# A nanobody against an aspartate loop of ribosomal protein bL9

An aspartate sits in a loop of the bacterial large ribosomal subunit protein bL9, its negative charge flanked by two arginines and a lysine on one side and a valine and a proline on the other. This was the site for a nanobody that was edited step by step, each variant being compared with the baseline, the best design so far. Every structure and binding outcome here was computed, not measured.

The target: MKVILQEPVDRLGNVGDLVSVANGYARNYLIPTGLAIEANEGNVKYQKHHQRVLEKKRLRLQAKGEELKARIESISLDFERKVGEKGKLFGSVTNKDIADALLEKGIEVDRRKIDVPEPIKAVGSYVAVVAIQPGIAAEITVQVAGDQESQALLAEQEAAESESVPVEEAVAEVEDESPAEAVDEQEL

The starting nanobody: QVQLVESGGGLVQAGGSLRLSCAASGSTISDSTNGWYRQAPGKQRELVATIISGDYTYYADSVKGRFTISRDNAKNTVYLQMNSLKPEDTAVYYCRHSDNDGDDNVQYWGQGTQVTVSS

Numbering is sequential along each chain, with no antibody scheme applied. All swaps are in the binder.

## The aspartate and its neighbors

The first step was Arg96Asn, and once it was in the sequence, predicted affinity was far lower. The binder's Arg96, in CDR3, had formed a salt bridge with the target's Asp115, and the variant had no reliable binding pose. Asparagine is shorter and uncharged, so losing that bridge was the likely cause.

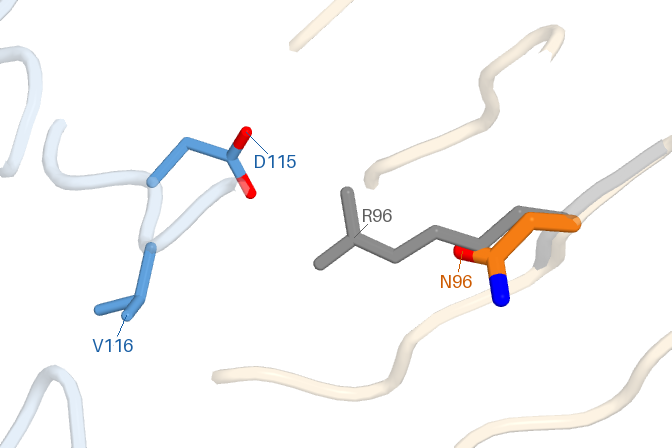
Arg96Asn, overlaid on the earlier pose near target Asp115 and Val116, with the old side chain gray, the new one orange and the target blue. In every panel, a dashed line is a polar contact in that particular model; the description keeps to bonds found in a majority of the models.

With Tyr56Ile + Arg96Ile, the modelled complex was much less stable. In CDR2, Tyr56 had rested against the target's Ala131, Gln133 and Pro134, but the variant could not be placed with confidence. Losing the charge at 96 could have been enough, so this said little about position 56.

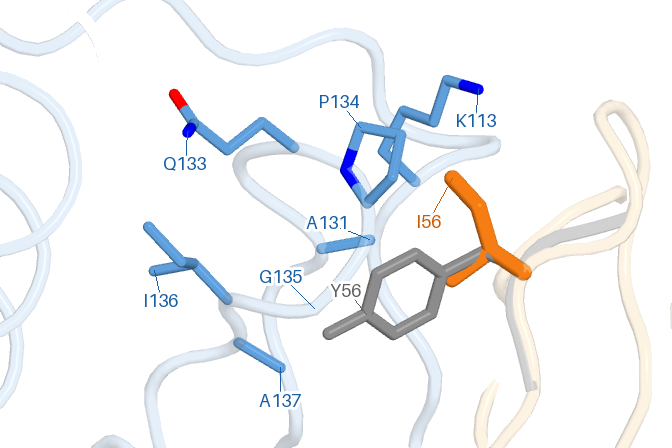
Tyr56Ile, overlaid on the earlier pose near target Ala131, Gln133 and Pro134.

The Thr33Lys variant kept about the predicted strength of the baseline and was not adopted. Thr33, in CDR1, had leaned on the target's Asp115; lysine added a salt bridge to it and a hydrogen bond to the backbone of Ile114. Elsewhere, the binder's Asp104 and Asn105 reached target Asn95 and Ser92, while its Asn100 lost a backbone hydrogen bond to Asn95. Another positive charge may have added little where Arg96 already served.

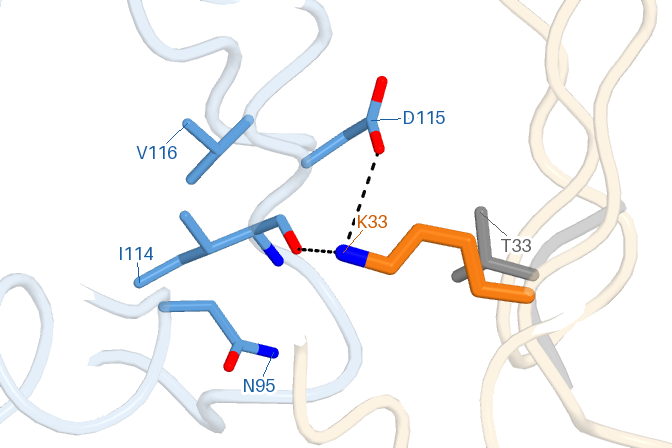
Thr33Lys beside target Ile114 and Asp115.

## CDR2 and the strand surface

Thr50Arg + Ser53Glu + Tyr56Phe came next, and predicted binding was greatly diminished. Thr50 had only grazed the target's Asp115, and the backbone of Ser53 had hydrogen-bonded to its Lys113. No dependable pose remained. A long arginine might have crowded the interface, but these swaps could not be judged separately here.

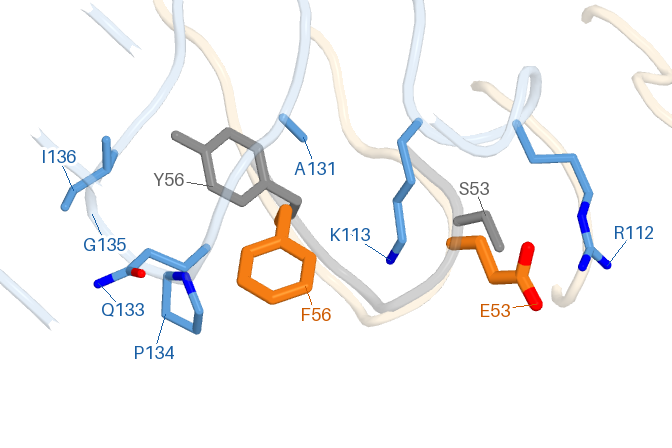
Tyr56Phe and Ser53Glu, overlaid on the earlier pose near target Arg112, Lys113 and Gln133.

For Gly54Glu + Tyr56Leu + Tyr58Gly, the computed verdict was strongly detrimental. Gly54 had brushed the target's Lys113, while Tyr58 had hydrogen-bonded to Asp115 and lain against Val129. Removing that ring, or putting a side chain where glycine had been, could each explain why no clear pose emerged.

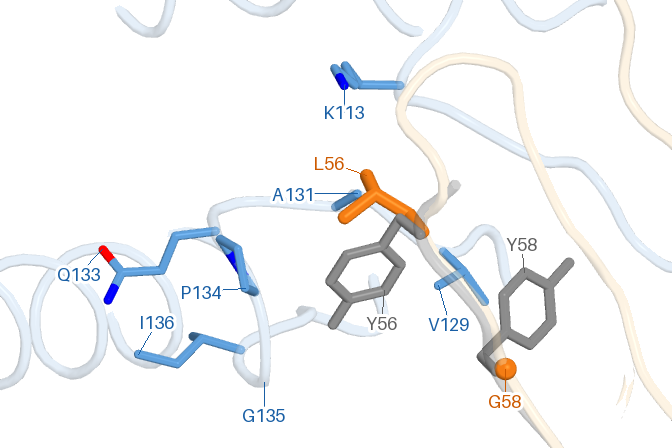
Tyr56Leu and Tyr58Gly, overlaid on the earlier pose near target Val129, Ala131 and Pro134.

Once Tyr56Asp was introduced alone, expected affinity fell sharply. The ring that had covered the target's Ala131, Gln133 and Pro134 was gone, and the pose became uncertain. A carboxylate is costly to strip of water, and this uncharged patch probably offered little in return.

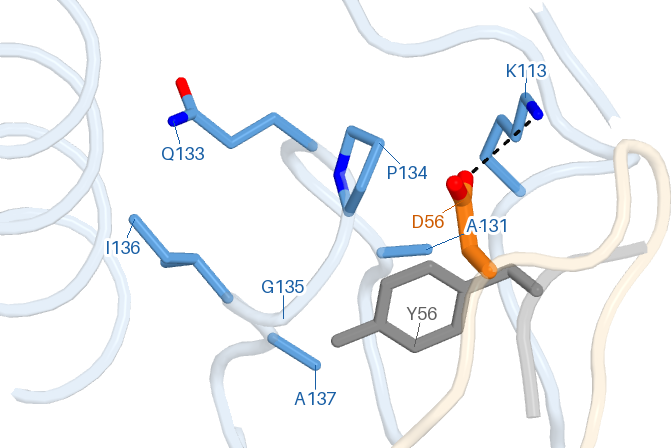
Tyr56Asp beside target Ala131, Gln133 and Pro134.

With Tyr56Phe by itself, the modelled complex was about as stable as before, and the baseline stood. Phenylalanine kept the same target partners and also touched Lys113. The tyrosine hydroxyl thus seemed dispensable, which pointed to Thr50Arg or Ser53Glu as the trouble in their earlier combination.

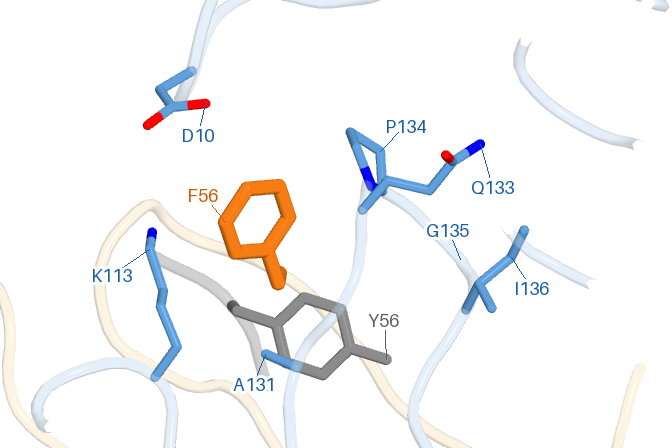
Tyr56Phe beside target Lys113, Ala131, Gln133 and Pro134.

The Thr50Glu + Gly54Ala variant lost predicted strength against the baseline. The original residues had only skimmed the target's Asp115 and Lys113, yet the variant lacked a trustworthy pose. Glutamate may have repelled Asp115, or alanine may have restricted a backbone that needed glycine's freedom.

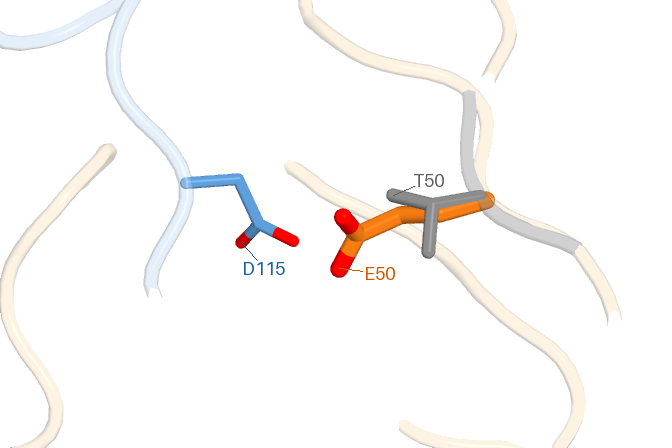
Thr50Glu, overlaid on the earlier pose near target Asp115.

Then came Tyr56Thr, which enhanced predicted binding and became the baseline. Threonine kept the packing on target Ala131 but gave up that on Gln133 and Pro134. Meanwhile, the binder's Thr50 gained a hydrogen bond to Asp115 and its Ile52 reached Val129. A small side chain may have let CDR2 settle more snugly, provided it did not carry aspartate's charge.

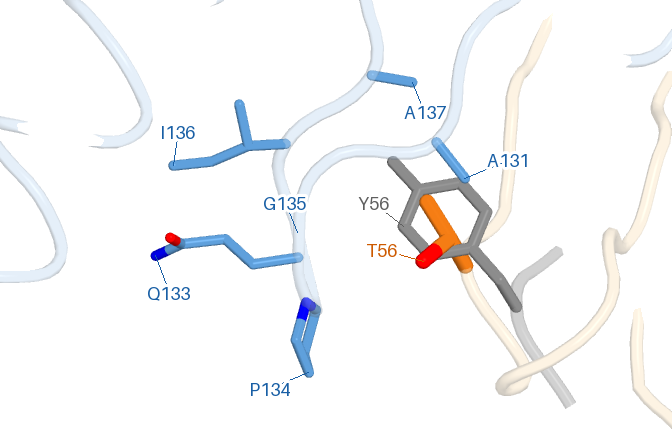
Tyr56Thr beside target Ala131 and Gln133.

## Around the target's arginines

The computed verdict on Asp55Tyr + Arg96His + Asn105Ser was heavily unfavorable. The binder's Asp55 had been just within reach of target Arg11, and its Asn105 had sat against Thr94 and Asn95. No convincing pose survived. Histidine is short and mostly neutral, so the loss of Arg96's salt bridge was again a suspect.

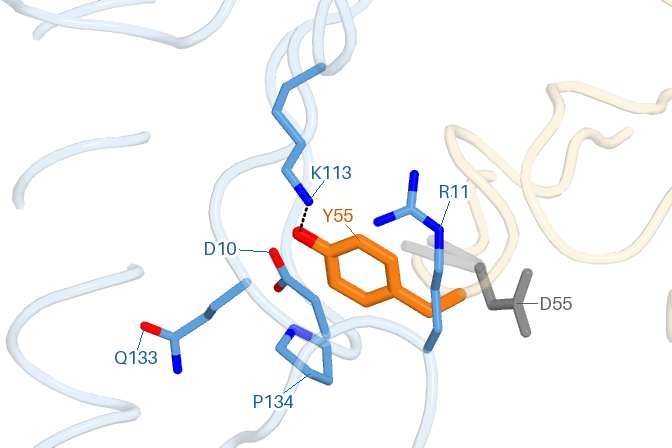
Asp55Tyr beside target Asp10, Arg11 and Lys113.

Once Ser53Phe + Asn100Tyr were in place, predicted affinity was higher, and both were carried forward. Ser53 had touched the target's Arg112 and made a backbone hydrogen bond to Lys113; phenylalanine packed against both and against Arg11. Tyr100 exchanged asparagine's hydrogen bond to the Arg112 backbone for packing on Asn95, still touching Arg112, although the binder's Asp101 stopped packing there. Aromatic rings pair well with arginine, a plausible reason for the gain, but neither swap was isolated.

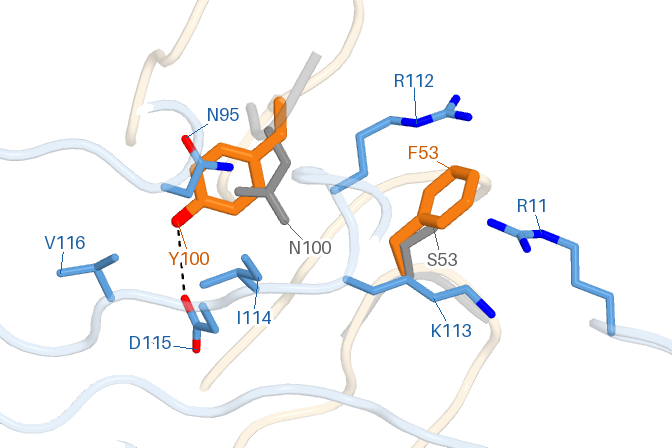
Asn100Tyr and Ser53Phe beside target Arg11, Asn95, Arg112 and Lys113.

With Thr57Ala + Arg96Tyr + Tyr100Phe, the modelled complex was far less stable and had no well-defined pose. Thr57 had hardly touched the target's Ala137, and phenylalanine retained the ring that had met Asn95 and Arg112. That left the missing positive charge opposite Asp115 as the likeliest explanation.

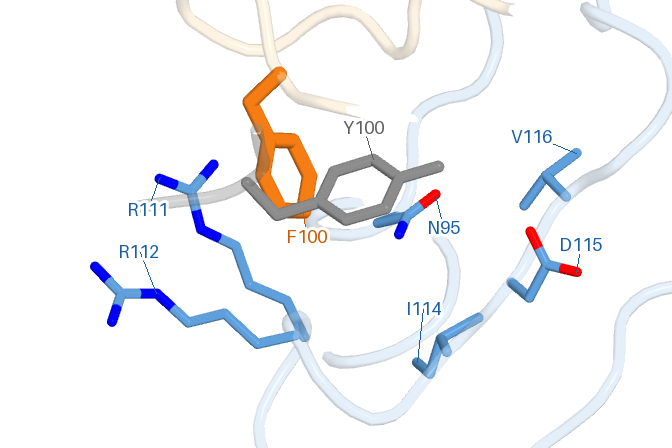
Tyr100Phe beside target Asn95 and Arg112.

## Back at the aspartate

The Ser32Thr + Thr50Gly variant roughly held the baseline's predicted strength and was set aside. Position 32, in CDR1, made no lasting contact either way. Glycine gave up Thr50's hydrogen bond to the target's Asp115, but the binder's Tyr58 left Ala137 and Glu139 to hydrogen-bond with Asp115 and pack against it and Pro117. The tyrosine apparently filled in for the lost hydroxyl.

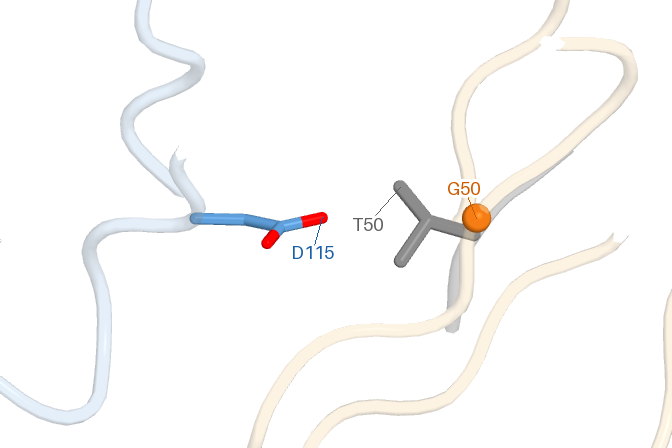
Thr50Gly beside target Asp115.

Next was Arg96Lys + Tyr100Pro + Asp104Leu, which enhanced predicted binding and gave a new baseline. Lysine kept the salt bridge to the target's Asp115 and added hydrogen bonds to the backbone of Val116 and Pro117. Pro100 stayed against Arg112 and made a backbone hydrogen bond to Asn95. Asp104 had had no stable partner, whereas leucine packed on Asn95, Asp115 and Val116.

The binder's Asp101 also engaged target Arg111 and Arg112, and its Asn105 hydrogen-bonded to Ser92. Replacing an idle negative charge near Asp115 with a nonpolar side chain may have helped, though this step could not apportion the credit.

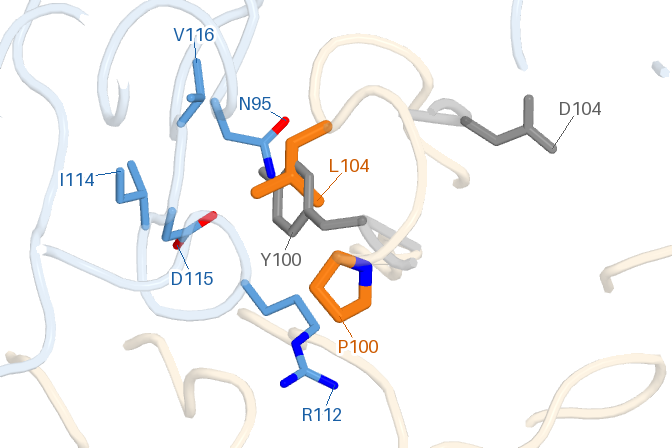
Tyr100Pro and Asp104Leu beside target Asn95, Arg112, Asp115 and Val116, with the old binder overlaid on the new pose.

## Along CDR3

For Gln107Tyr, the computed verdict was detrimental. Like glutamine, tyrosine hydrogen-bonded to the backbone of target Val116 and packed on Pro119. The changes lay elsewhere: the binder's Leu104 left Val116 and touched Thr94, while its Asp101 and Asn105 lost hydrogen bonds to Arg111 and Val93. The bulkier ring may have nudged the loop out of place.

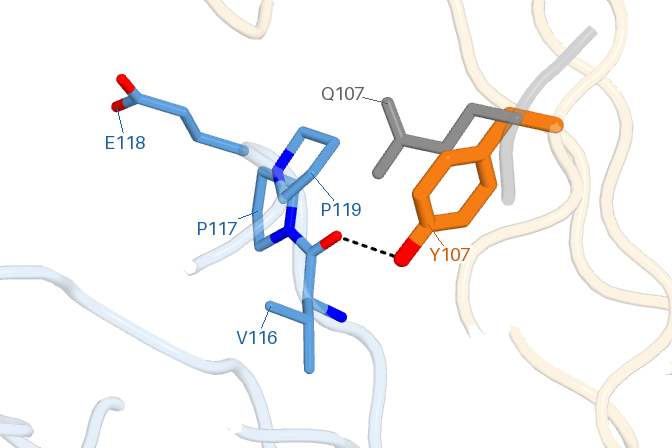
Gln107Tyr beside target Val116 and Pro119.

Once Pro100Tyr restored the earlier ring, expected affinity was lower, so proline stayed. Tyrosine packed on the target's Asn95 and Arg112 and hydrogen-bonded to Asp115, but the backbone bond to Asn95 disappeared. The binder's Leu104 also came away from Asn95 and Val116, and its Asp101 stopped packing on Arg112. This isolated proline's advantage in this setting, perhaps because it shaped the loop and left room for leucine.

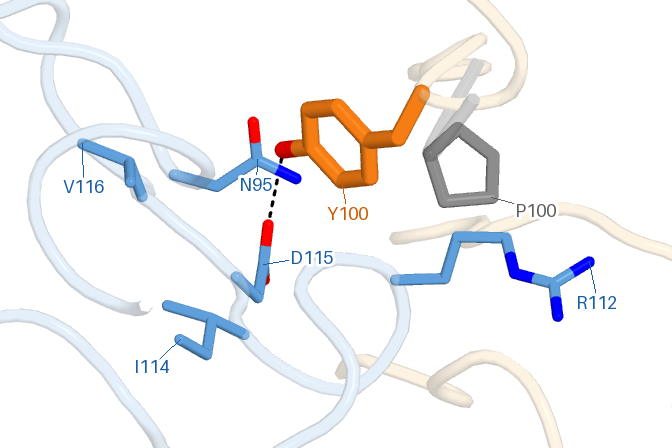
Pro100Tyr beside target Asn95, Arg112 and Asp115.

With Thr50Gly + Asp101Glu + Asn105Arg, the modelled complex was much less stable. Gly50 again lost the bond to target Asp115, and the binder's Tyr58 moved over from Glu139. Glu101 formed a salt bridge with Arg112 but lost the backbone bond to Arg111. Asn105 had hydrogen-bonded to Ser92 and the backbone of Val93 and Ile120, and packed on Pro119; arginine merely grazed Lys121. Since Thr50Gly had been tolerated earlier, the collapse of that network was the leading suspect.

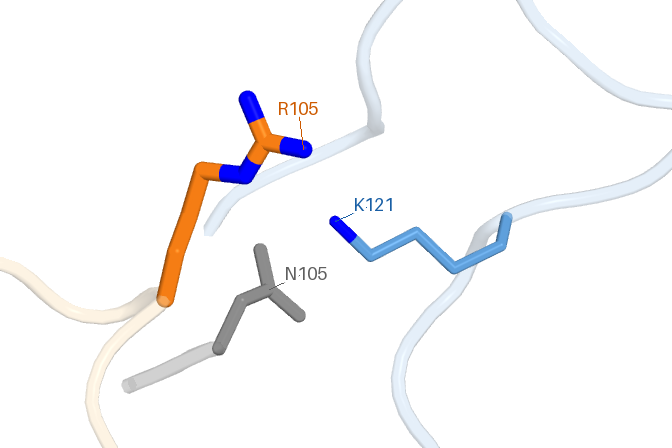
Asn105Arg beside target Lys121, with the old binder overlaid on the new pose.

## The whole interface

The best design overall carried Ser53Phe + Tyr56Thr + Arg96Lys + Asn100Pro + Asp104Leu. It was predicted to bind far better than the starting nanobody, with a confidently modelled interface.

Its sequence: QVQLVESGGGLVQAGGSLRLSCAASGSTISDSTNGWYRQAPGKQRELVATIIFGDTTYYADSVKGRFTISRDNAKNTVYLQMNSLKPEDTAVYYCKHSDPDGDLNVQYWGQGTQVTVSS

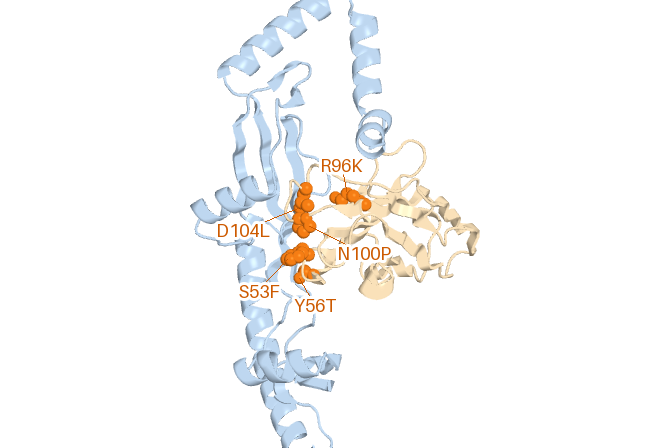
The final complex, with the target pale blue, the binder pale orange and the side chains that differ from the start as orange spheres.

The predictions favored, above all, a long, positively charged side chain at binder position 96, facing the target's Asp115. Arginine and lysine both served, and every variant with neither fared far worse. A hydroxyl from the binder's Thr50 or Tyr58 supported that site, and its framework residues Tyr37 and Leu47 covered target Pro117.

In CDR2, they favored a small, uncharged threonine at 56 against target Ala131, with Ile52 and Tyr58 on the neighboring strand surface. The best design also had an aromatic ring at 53 between target Arg11 and Arg112, and kept Gly54, whose backbone bonded to that of Arg11. In CDR3, the favored arrangement was proline at 100, a nonpolar leucine at 104 against target Asn95 and Val116, and the original polar Asp101, Asn105 and Gln107 for hydrogen bonding.

The predictions argued against aspartate at 56 and against tyrosine at 107 or in place of Pro100. Charged residues at 50, side chains at 54 and arginine at 105 also looked risky, though they were only tried in combination. An added salt bridge was no guarantee of a predicted gain, and a swap was best judged by what happened to the neighboring contacts as well as its own.